# Substitutions in a nanobody modelled against a Delftia DUF2185 domain-containing protein

Target, a DUF2185 domain-containing protein from Delftia: MNNHSNLKSLQKEKCILAGSPESYPDESLQIGIALQTRGKQPITGMRANPENGTAGWYIWAGDYSEDPDFFQPIHISHVPDVWPALMPYLALAPGYRFIIDDEGYEDIWHEPVITKK

Starting nanobody (the binder), numbered sequentially along its chain: QVQLQESGGGLVQAGGSLRLSCAVSGIIFSLYAMYWYRQAPGKQRELVAIIRNTGGTYYADSAKGRFTISRDNTKNTVYLQMDNLKPEDTAVYYCNALRDLSSYWGQGTQVTVSS

The predicted pose of the binder on its target:
Amino acid sequence: MNNHSNLKSLQKEKCILAGSPESYPDESLQIGIALQTRGKQPITGMRANPENGTAGWYIWAGDYSEDPDFFQPIHISHVPDVWPALMPYLALAPGYRFIIDDEGYEDIWHEPVITKK
Amino acid sequence: QVQLQESGGGLVQAGGSLRLSCAVSGIIFSLYAMYWYRQAPGKQRELVAIIRNTGGTYYADSAKGRFTISRDNTKNTVYLQMDNLKPEDTAVYYCNALRDLSSYWGQGTQVTVSS
């Protein structure tokens, strides 16, 4: 019972600290994760607008790559098992980004969403 | 045509200093985060430092306290000041520009630190 309450409290805290609206994604939605990069530092995430069954997140560690297969679609319900460090950040609203590492570095910021495509 | 051109590399004795520059053209530089990476022969490329378009910085453990990343948006240039250099800092240093999922790389500049 308290595990979900603790997670949402952590997610809310990140949103408050960053000045972000709270945007809790349905756990059945997918996010793009570069699973092969786990273990590298830092972890970088960015949230585009949710579309077509996604929560809009793209998250990797270390080097970013434009390889078309760089990101794998992962259901949010599986994220606690495969990369739990991401969970506190997933409620940051679209347009928010973060860089974090395993020594306490944390930078969260917003950039305006540019809708020209 | 996007171009990232590193300069400022060279041979330096241990304990010395170098300042790398990366001049950028073909993008709106002020919108991009800028990265420095390095790669020693036979090793994987590793991150050295990040400076965000808003000025926030990140340093890998190997660079903390010795290296300083900075940028000048009026000159479309990112810098890496490297002090107290050690032989293990010997590598090709690359600059990289990233905005969302769009990325551009320079060709690199050699830094060699002799004992």

All structures and binding changes described here were predicted by computation, and none was observed experimentally.

## p.Leu101Met

The CDR3 substitution p.Leu101Met was expected to hurt binding severely. Binder Leu101 had rested against target Met46, Tyr58, Tyr64 and Phe71, with a backbone hydrogen bond to Tyr64. With methionine, the nanobody could not be placed reliably. Hydrophobicity alone apparently did not satisfy this largely aromatic patch, and the starting design remained the running best.

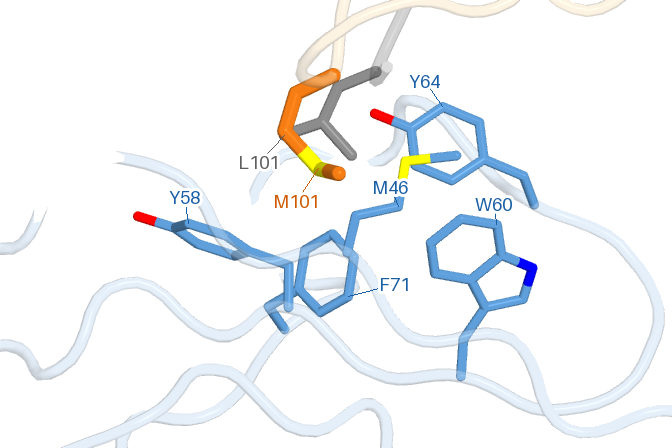
The p.Leu101Met site, with the old side chain in gray, the new one in orange, and target Met46, Tyr58, Trp60, Tyr64 and Phe71 in blue. These views use one predicted model apiece and draw its polar contacts as dashes; some don't hold up in repeat predictions, and the text doesn't count them.

## p.Leu101Phe

At the same position, p.Leu101Phe was computed to be favorable. Phenylalanine touched the same four target residues and also reached Lys116, although the backbone hydrogen bond was not seen in this model. A broad, rigid ring probably complemented the target's aromatic side chains better than leucine did. This design became the running best.

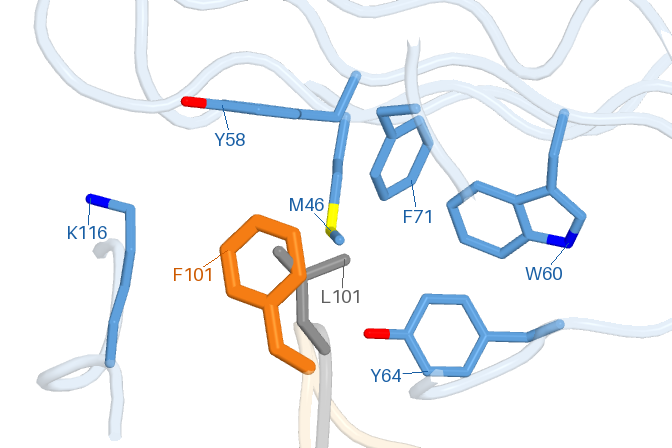
Close-up of p.Leu101Phe with target Met46, Tyr58, Trp60, Tyr64, Phe71 and Lys116.

## p.Ala33Ile

In CDR1, p.Ala33Ile was expected to help. Alanine had made no consistent contact, whereas isoleucine reached Trp109 on a target strand. The longer hydrocarbon side chain plausibly covered part of the indole ring, and it joined Phe101 in the running best.

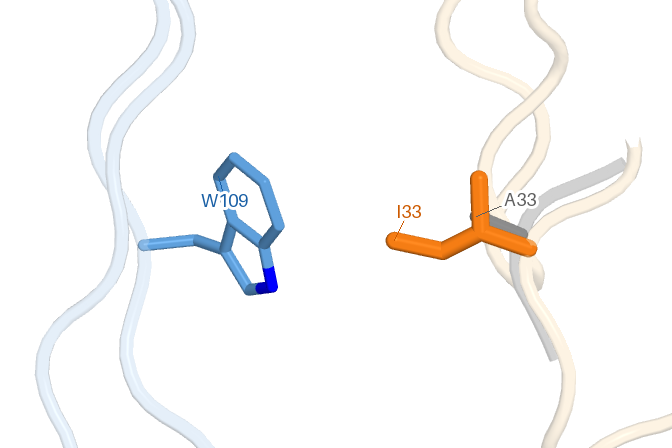
The p.Ala33Ile substitution beside target Trp109.

## p.Asn53Ser

The CDR2 substitution p.Asn53Ser was computed to be unfavorable. Both asparagine and serine formed a hydrogen bond to Glu111 in a target loop, so the contacts did not explain the difference. The running best kept Asn53.

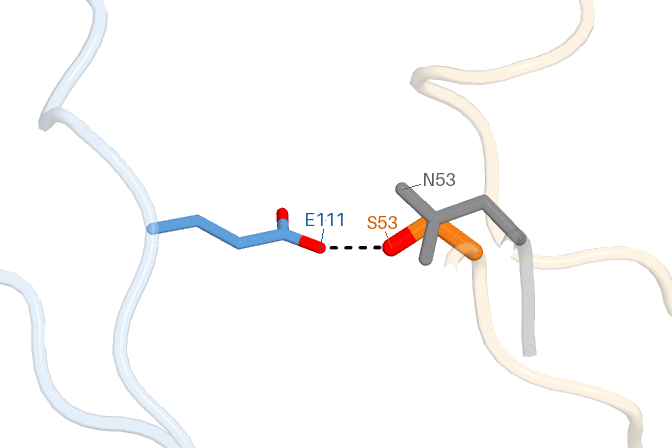
Close-up of p.Asn53Ser and target Glu111.

## p.Arg52Asp

Reversing a CDR2 charge with p.Arg52Asp was expected to hurt greatly. Binder Arg52 had formed a salt bridge with target Asp107 and lain against Trp109, while the variant had no dependable bound arrangement. Trading attraction to Asp107 for repulsion may have been costly in this version of the binder. The substitution was not retained.

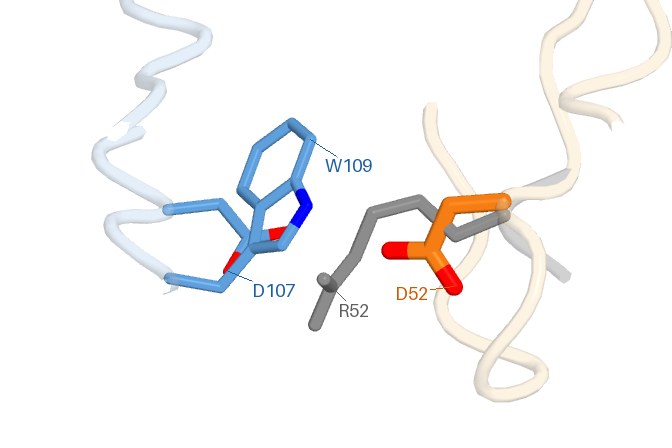
The p.Arg52Asp variant laid onto the earlier design's pose, with target Asp107 and Trp109.

## p.Phe101Glu

For p.Phe101Glu in CDR3, the computed effect was strongly unfavorable. In the running best, binder Phe101 contacted target Met46 and Tyr58, and its backbone hydrogen-bonded to Tyr64. Glutamate left the position of the nanobody uncertain, probably because burying a carboxylate among nonpolar groups costs it its hydration. Phe101 stayed.

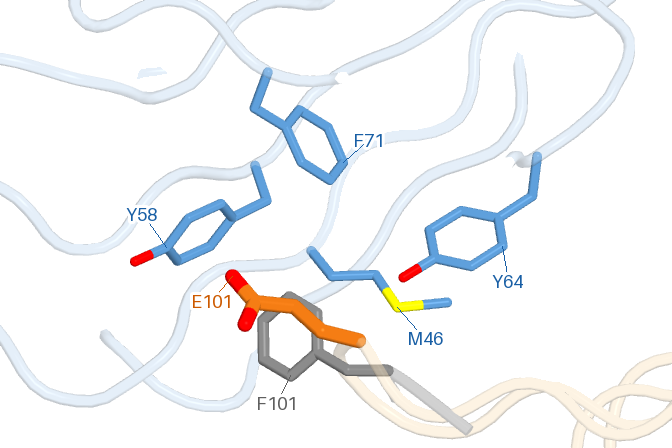
The p.Phe101Glu site with target Met46, Tyr58, Tyr64 and Phe71.

## p.Phe101Val

A large penalty was predicted for p.Phe101Val, which was also expected to hurt far too much to displace the running best. No reliable complex emerged. Valine is nonpolar but short, and may have been unable to reach target Met46 and Tyr58 as the ring had. Together with the methionine design, this suggested that both reach and shape mattered.

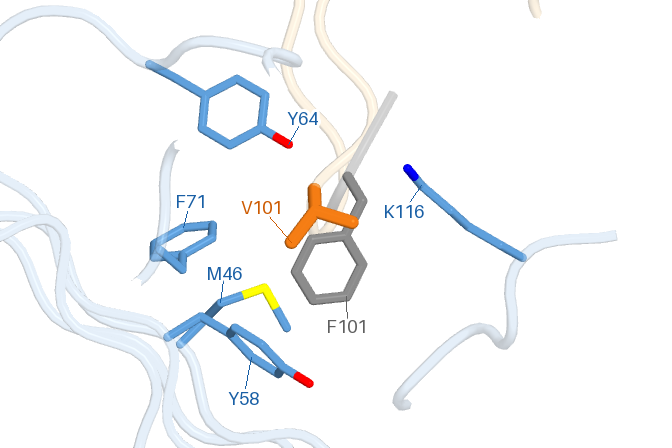
Close-up of p.Phe101Val with target Met46, Tyr58, Tyr64, Phe71 and Lys116.

## p.Tyr58Val

In CDR2, p.Tyr58Val was computed to be highly unfavorable. Binder Tyr58 had nestled against target Pro42, Asp101 and Tyr105, hydrogen-bonding to Asp101. The valine design could not be docked with confidence, perhaps because its short side chain left that surface uncovered. Tyrosine was retained.

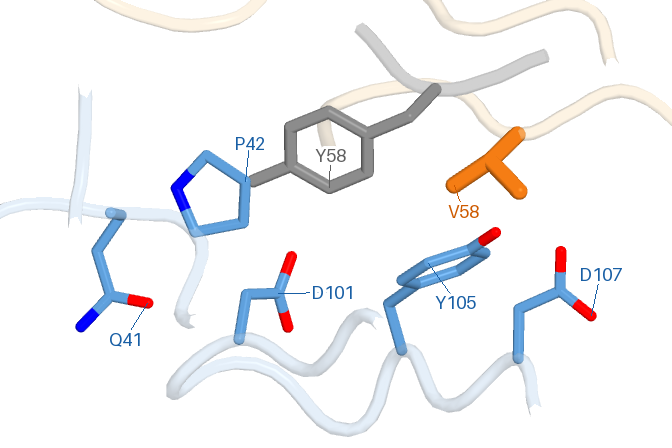
The p.Tyr58Val substitution with target Gln41, Pro42, Asp101, Tyr105 and Asp107.

## p.Tyr58Arg

The substitution p.Tyr58Arg was expected to hurt badly as well. Arginine could in principle have paired with target Asp101, but no trustworthy complex was obtained. A flexible, charged side chain was presumably a poor replacement for tyrosine against the rings of target Pro42 and Tyr105. The running best was unchanged.

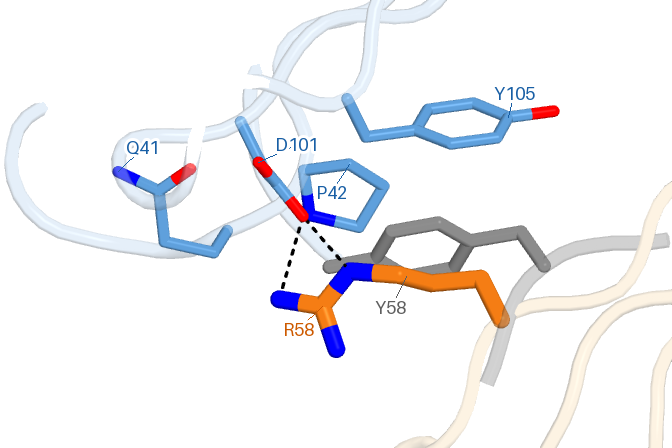
Close-up of p.Tyr58Arg with target Gln41, Pro42, Asp101 and Tyr105.

## p.Ile50Tyr, p.Leu98Gln and p.Ser103Asp

Combining p.Ile50Tyr in CDR2 with p.Leu98Gln and p.Ser103Asp in CDR3 was computed to be very unfavorable. Binder Tyr50 kept isoleucine's contact with target Ile99 and added packing and a hydrogen bond with Tyr105. However, binder Gln98 lost leucine's contact with target Trp60, keeping only Tyr64. Binder Asp103 still touched Tyr64 and made the backbone hydrogen bond to target Glu66, but no longer packed against that residue. Binder Arg99 also lost target Ile114.

Reduced nonpolar packing and a new acid near Glu66 may have outweighed the gains, although no single substitution could be blamed. None was carried forward.

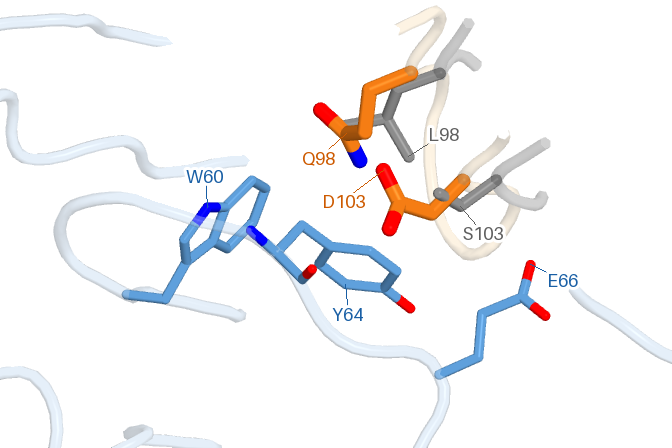
The p.Ser103Asp and p.Leu98Gln sites with target Trp60, Tyr64 and Glu66.

## p.Asp100Trp

The CDR3 substitution p.Asp100Trp was expected to hurt substantially. Binder Asp100 had formed a salt bridge with target Arg97 and a hydrogen bond to the Ile114 backbone. Tryptophan spread across target Met46, Arg47, Gly95, Arg97, Glu111, Val113 and Ile114, and hydrogen-bonded to the Pro112 backbone. The Arg97 salt bridge disappeared, as did one between binder Arg99 and target Glu111. Broader contact apparently did not compensate for the lost charge pairing, and Asp100 stayed.

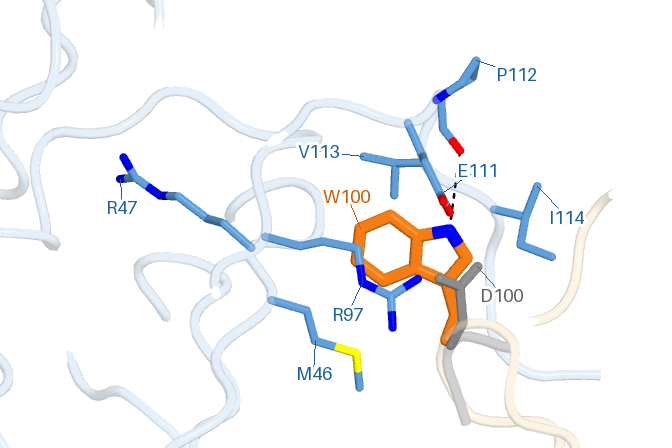
Close-up of p.Asp100Trp with target Met46, Arg47, Arg97, Glu111, Pro112, Val113 and Ile114.

## p.Ile28Thr, p.Arg52Asp and p.Phe101Leu

Together, p.Ile28Thr, p.Arg52Asp and p.Phe101Leu were computed to be unfavorable. Binder position 28, in CDR1, made no consistent contact before or after. Binder Asp52 still touched target Trp109 but faced the like charge of Asp107, while binder Asn53 and Thr54 gained a hydrogen bond and packing, respectively, with Trp109. Binder Leu101 contacted target Tyr58, Tyr64 and Phe71 and kept its backbone hydrogen bond, but lost Met46. Binder Ser103 stopped packing against target Glu66.

The penalty was milder than for p.Arg52Asp alone, suggesting that the effect of aspartate depended on the surrounding sequence. The running best stood.

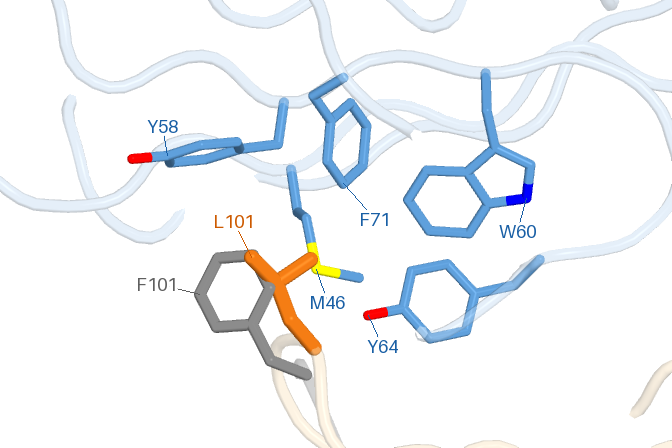
The p.Phe101Leu site with target Met46, Tyr58, Trp60, Tyr64 and Phe71.

## p.Thr57Glu, p.Leu98His and p.Asp100Val

The design carrying p.Thr57Glu in CDR2 with p.Leu98His and p.Asp100Val in CDR3 was expected to hurt severely. Previously, binder Thr57 had made a backbone hydrogen bond to target Tyr105, Leu98 had covered target Trp60 and Tyr64, and Asp100 had engaged target Arg97 and Ile114. The variant had no reliable placement. Losing both a nonpolar side chain and a salt bridge was a plausible cause, but the effects were inseparable, and all three substitutions were dropped.

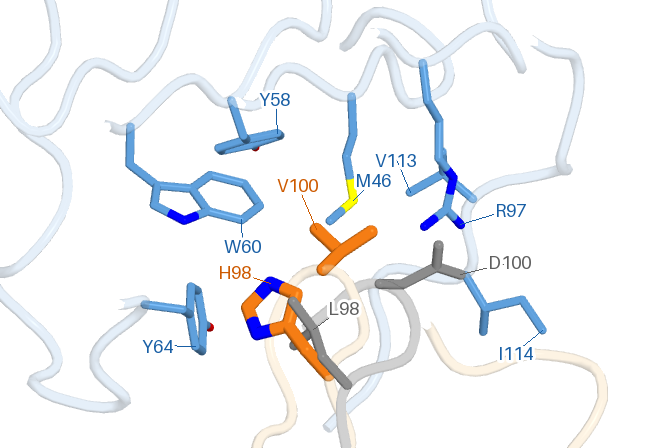
Close-up of p.Asp100Val and p.Leu98His with target Met46, Tyr58, Trp60, Tyr64, Arg97, Val113 and Ile114.

## p.Arg52Thr, p.Tyr58Phe and p.Leu98Tyr

Introducing p.Arg52Thr, p.Tyr58Phe and p.Leu98Tyr together was computed to be strongly unfavorable. No convincing complex was modelled. Threonine removed the charge that had paired with target Asp107, phenylalanine lacked a hydroxyl for target Asp101, and tyrosine added bulk where leucine had met target Trp60 and Tyr64. Any of these could have contributed, and none was kept.

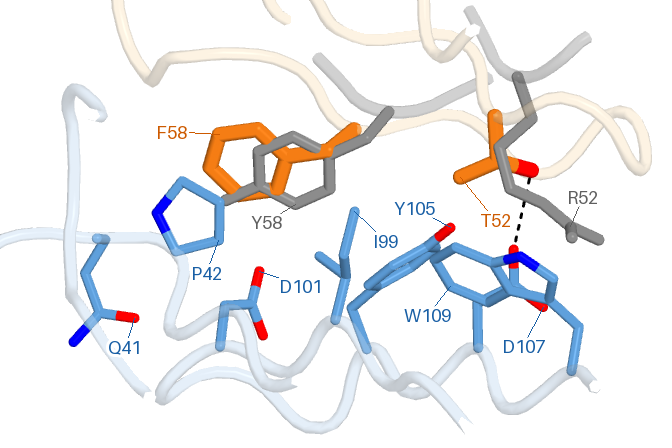
The p.Tyr58Phe and p.Arg52Thr sites with target Gln41, Pro42, Ile99, Asp101, Tyr105, Asp107 and Trp109.

## p.Tyr58Leu

The CDR2 substitution p.Tyr58Leu was computed to be roughly neutral. Leucine preserved packing against target Pro42 and Tyr105 while giving up all contact with Asp101. Elsewhere, binder Tyr37 gained a hydrogen bond to target Asp63, and binder Ile50 and Phe101 reached target Pro42 and Ile114, respectively. Binder Thr57 lost its hydrogen bond to target Tyr105, and binder Arg99 and Asp100 lost contact with Ile114.

Compared with valine and arginine, this suggested that sufficient nonpolar bulk mattered more here than the hydroxyl. The running best kept tyrosine.

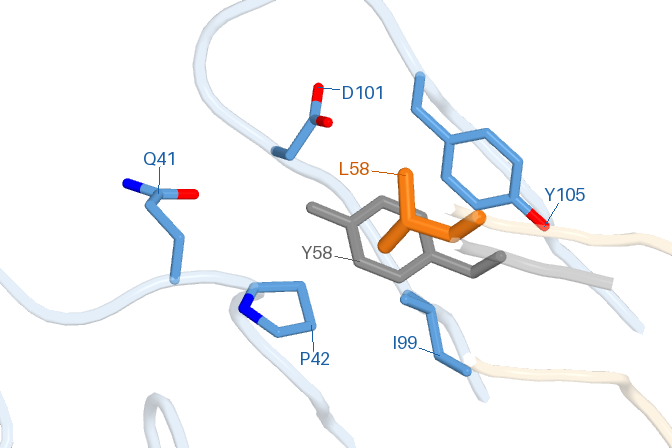
Close-up of p.Tyr58Leu with target Gln41, Pro42, Ile99, Asp101 and Tyr105.

## p.Asp100Tyr

In CDR3, p.Asp100Tyr was expected to hurt markedly. The model no longer settled on a bound position. Like tryptophan, tyrosine replaced a small acid with a large neutral ring that could not form the salt bridge to target Arg97, so either charge or size may have mattered. Aspartate was retained.

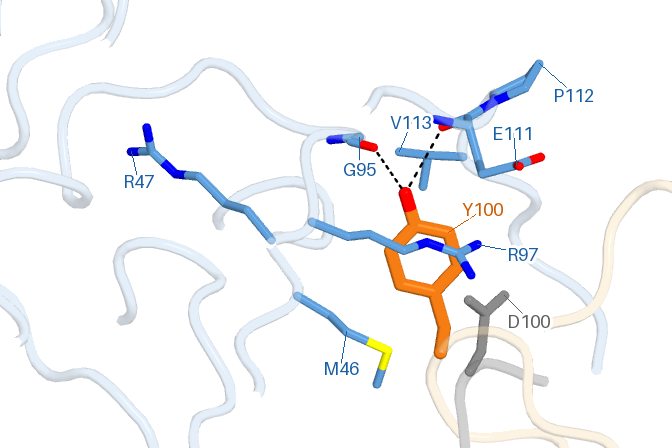
The p.Asp100Tyr substitution with target Met46, Arg47, Gly95, Arg97, Glu111, Pro112 and Val113.

## p.Tyr32Ala, p.Arg52Asp and p.Asn53Ser

The combination of p.Tyr32Ala, p.Arg52Asp and p.Asn53Ser was computed to be strongly favorable, and it became the running best. Binder position 32, in CDR1, had no consistent target contact as either residue. Binder Asp52 touched target Trp109 and sat near Asp107 despite their like charges. Binder Ser53 hydrogen-bonded to target Trp109 as well as Glu111, Thr54 gained packing on Trp109, and framework Tyr37 gained a hydrogen bond to target Asp63. Binder Leu47 lost target Pro42, Arg99 lost its salt bridge to target Glu111, and Asp100 lost its hydrogen bond to target Ile114.

Both CDR2 substitutions had been unfavorable alone. Smaller side chains may together have let the loops settle around Trp109, but p.Tyr32Ala was never tried alone, and the contacts did not fully explain the gain.

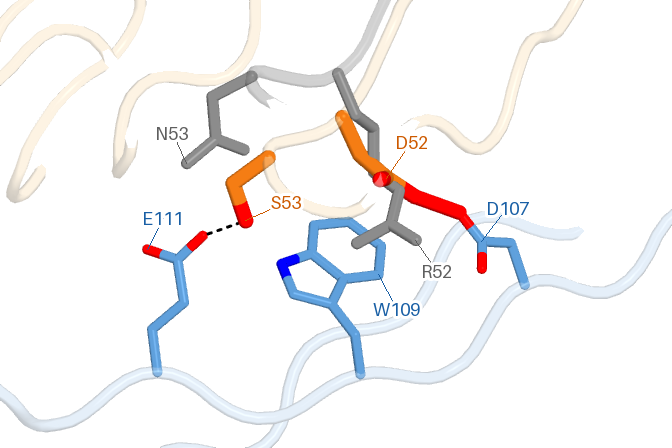
Close-up of p.Arg52Asp and p.Asn53Ser with target Asp107, Trp109 and Glu111.

## The resulting nanobody

The best design overall carried p.Tyr32Ala, p.Ala33Ile, p.Arg52Asp, p.Asn53Ser and p.Leu101Phe. It had a confidently modelled interface and was predicted to bind far better than the starting nanobody.

Final sequence: QVQLQESGGGLVQAGGSLRLSCAVSGIIFSLAIMYWYRQAPGKQRELVAIIDSTGGTYYADSAKGRFTISRDNTKNTVYLQMDNLKPEDTAVYYCNALRDFSSYWGQGTQVTVSS

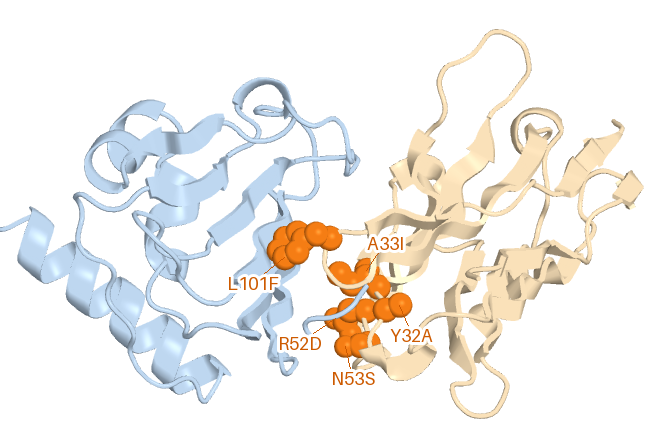
The whole final complex, with the target in pale blue, the binder in pale orange and the side chains that differ from the start as orange spheres.

## What the predictions favored against this target

The predictions favored nonpolar packing at three sites. Binder position 101 did best with phenylalanine against target Met46, Tyr58 and Tyr64, with leucine second and binder Leu98 covering Trp60 and Tyr64 alongside. Binder position 58 suited tyrosine or leucine against target Pro42 and Tyr105. Isoleucine at binder position 33 improved predicted binding and reached target Trp109.

Polar contacts surrounded these sites, including framework Tyr37 and Arg45 with target Asp63, and framework Lys64 with target Glu103. Aspartate was preferred at binder position 100, although its salt bridge was not a consistent feature of the final model. Binder positions 32, 52 and 53 were best treated as a set, since Asp52 and Ser53 were favored only together with Ala32.

The predictions argued against methionine, valine or glutamate at binder position 101, valine or arginine at 58, large aromatic residues at 100, and either p.Arg52Asp or p.Asn53Ser alone.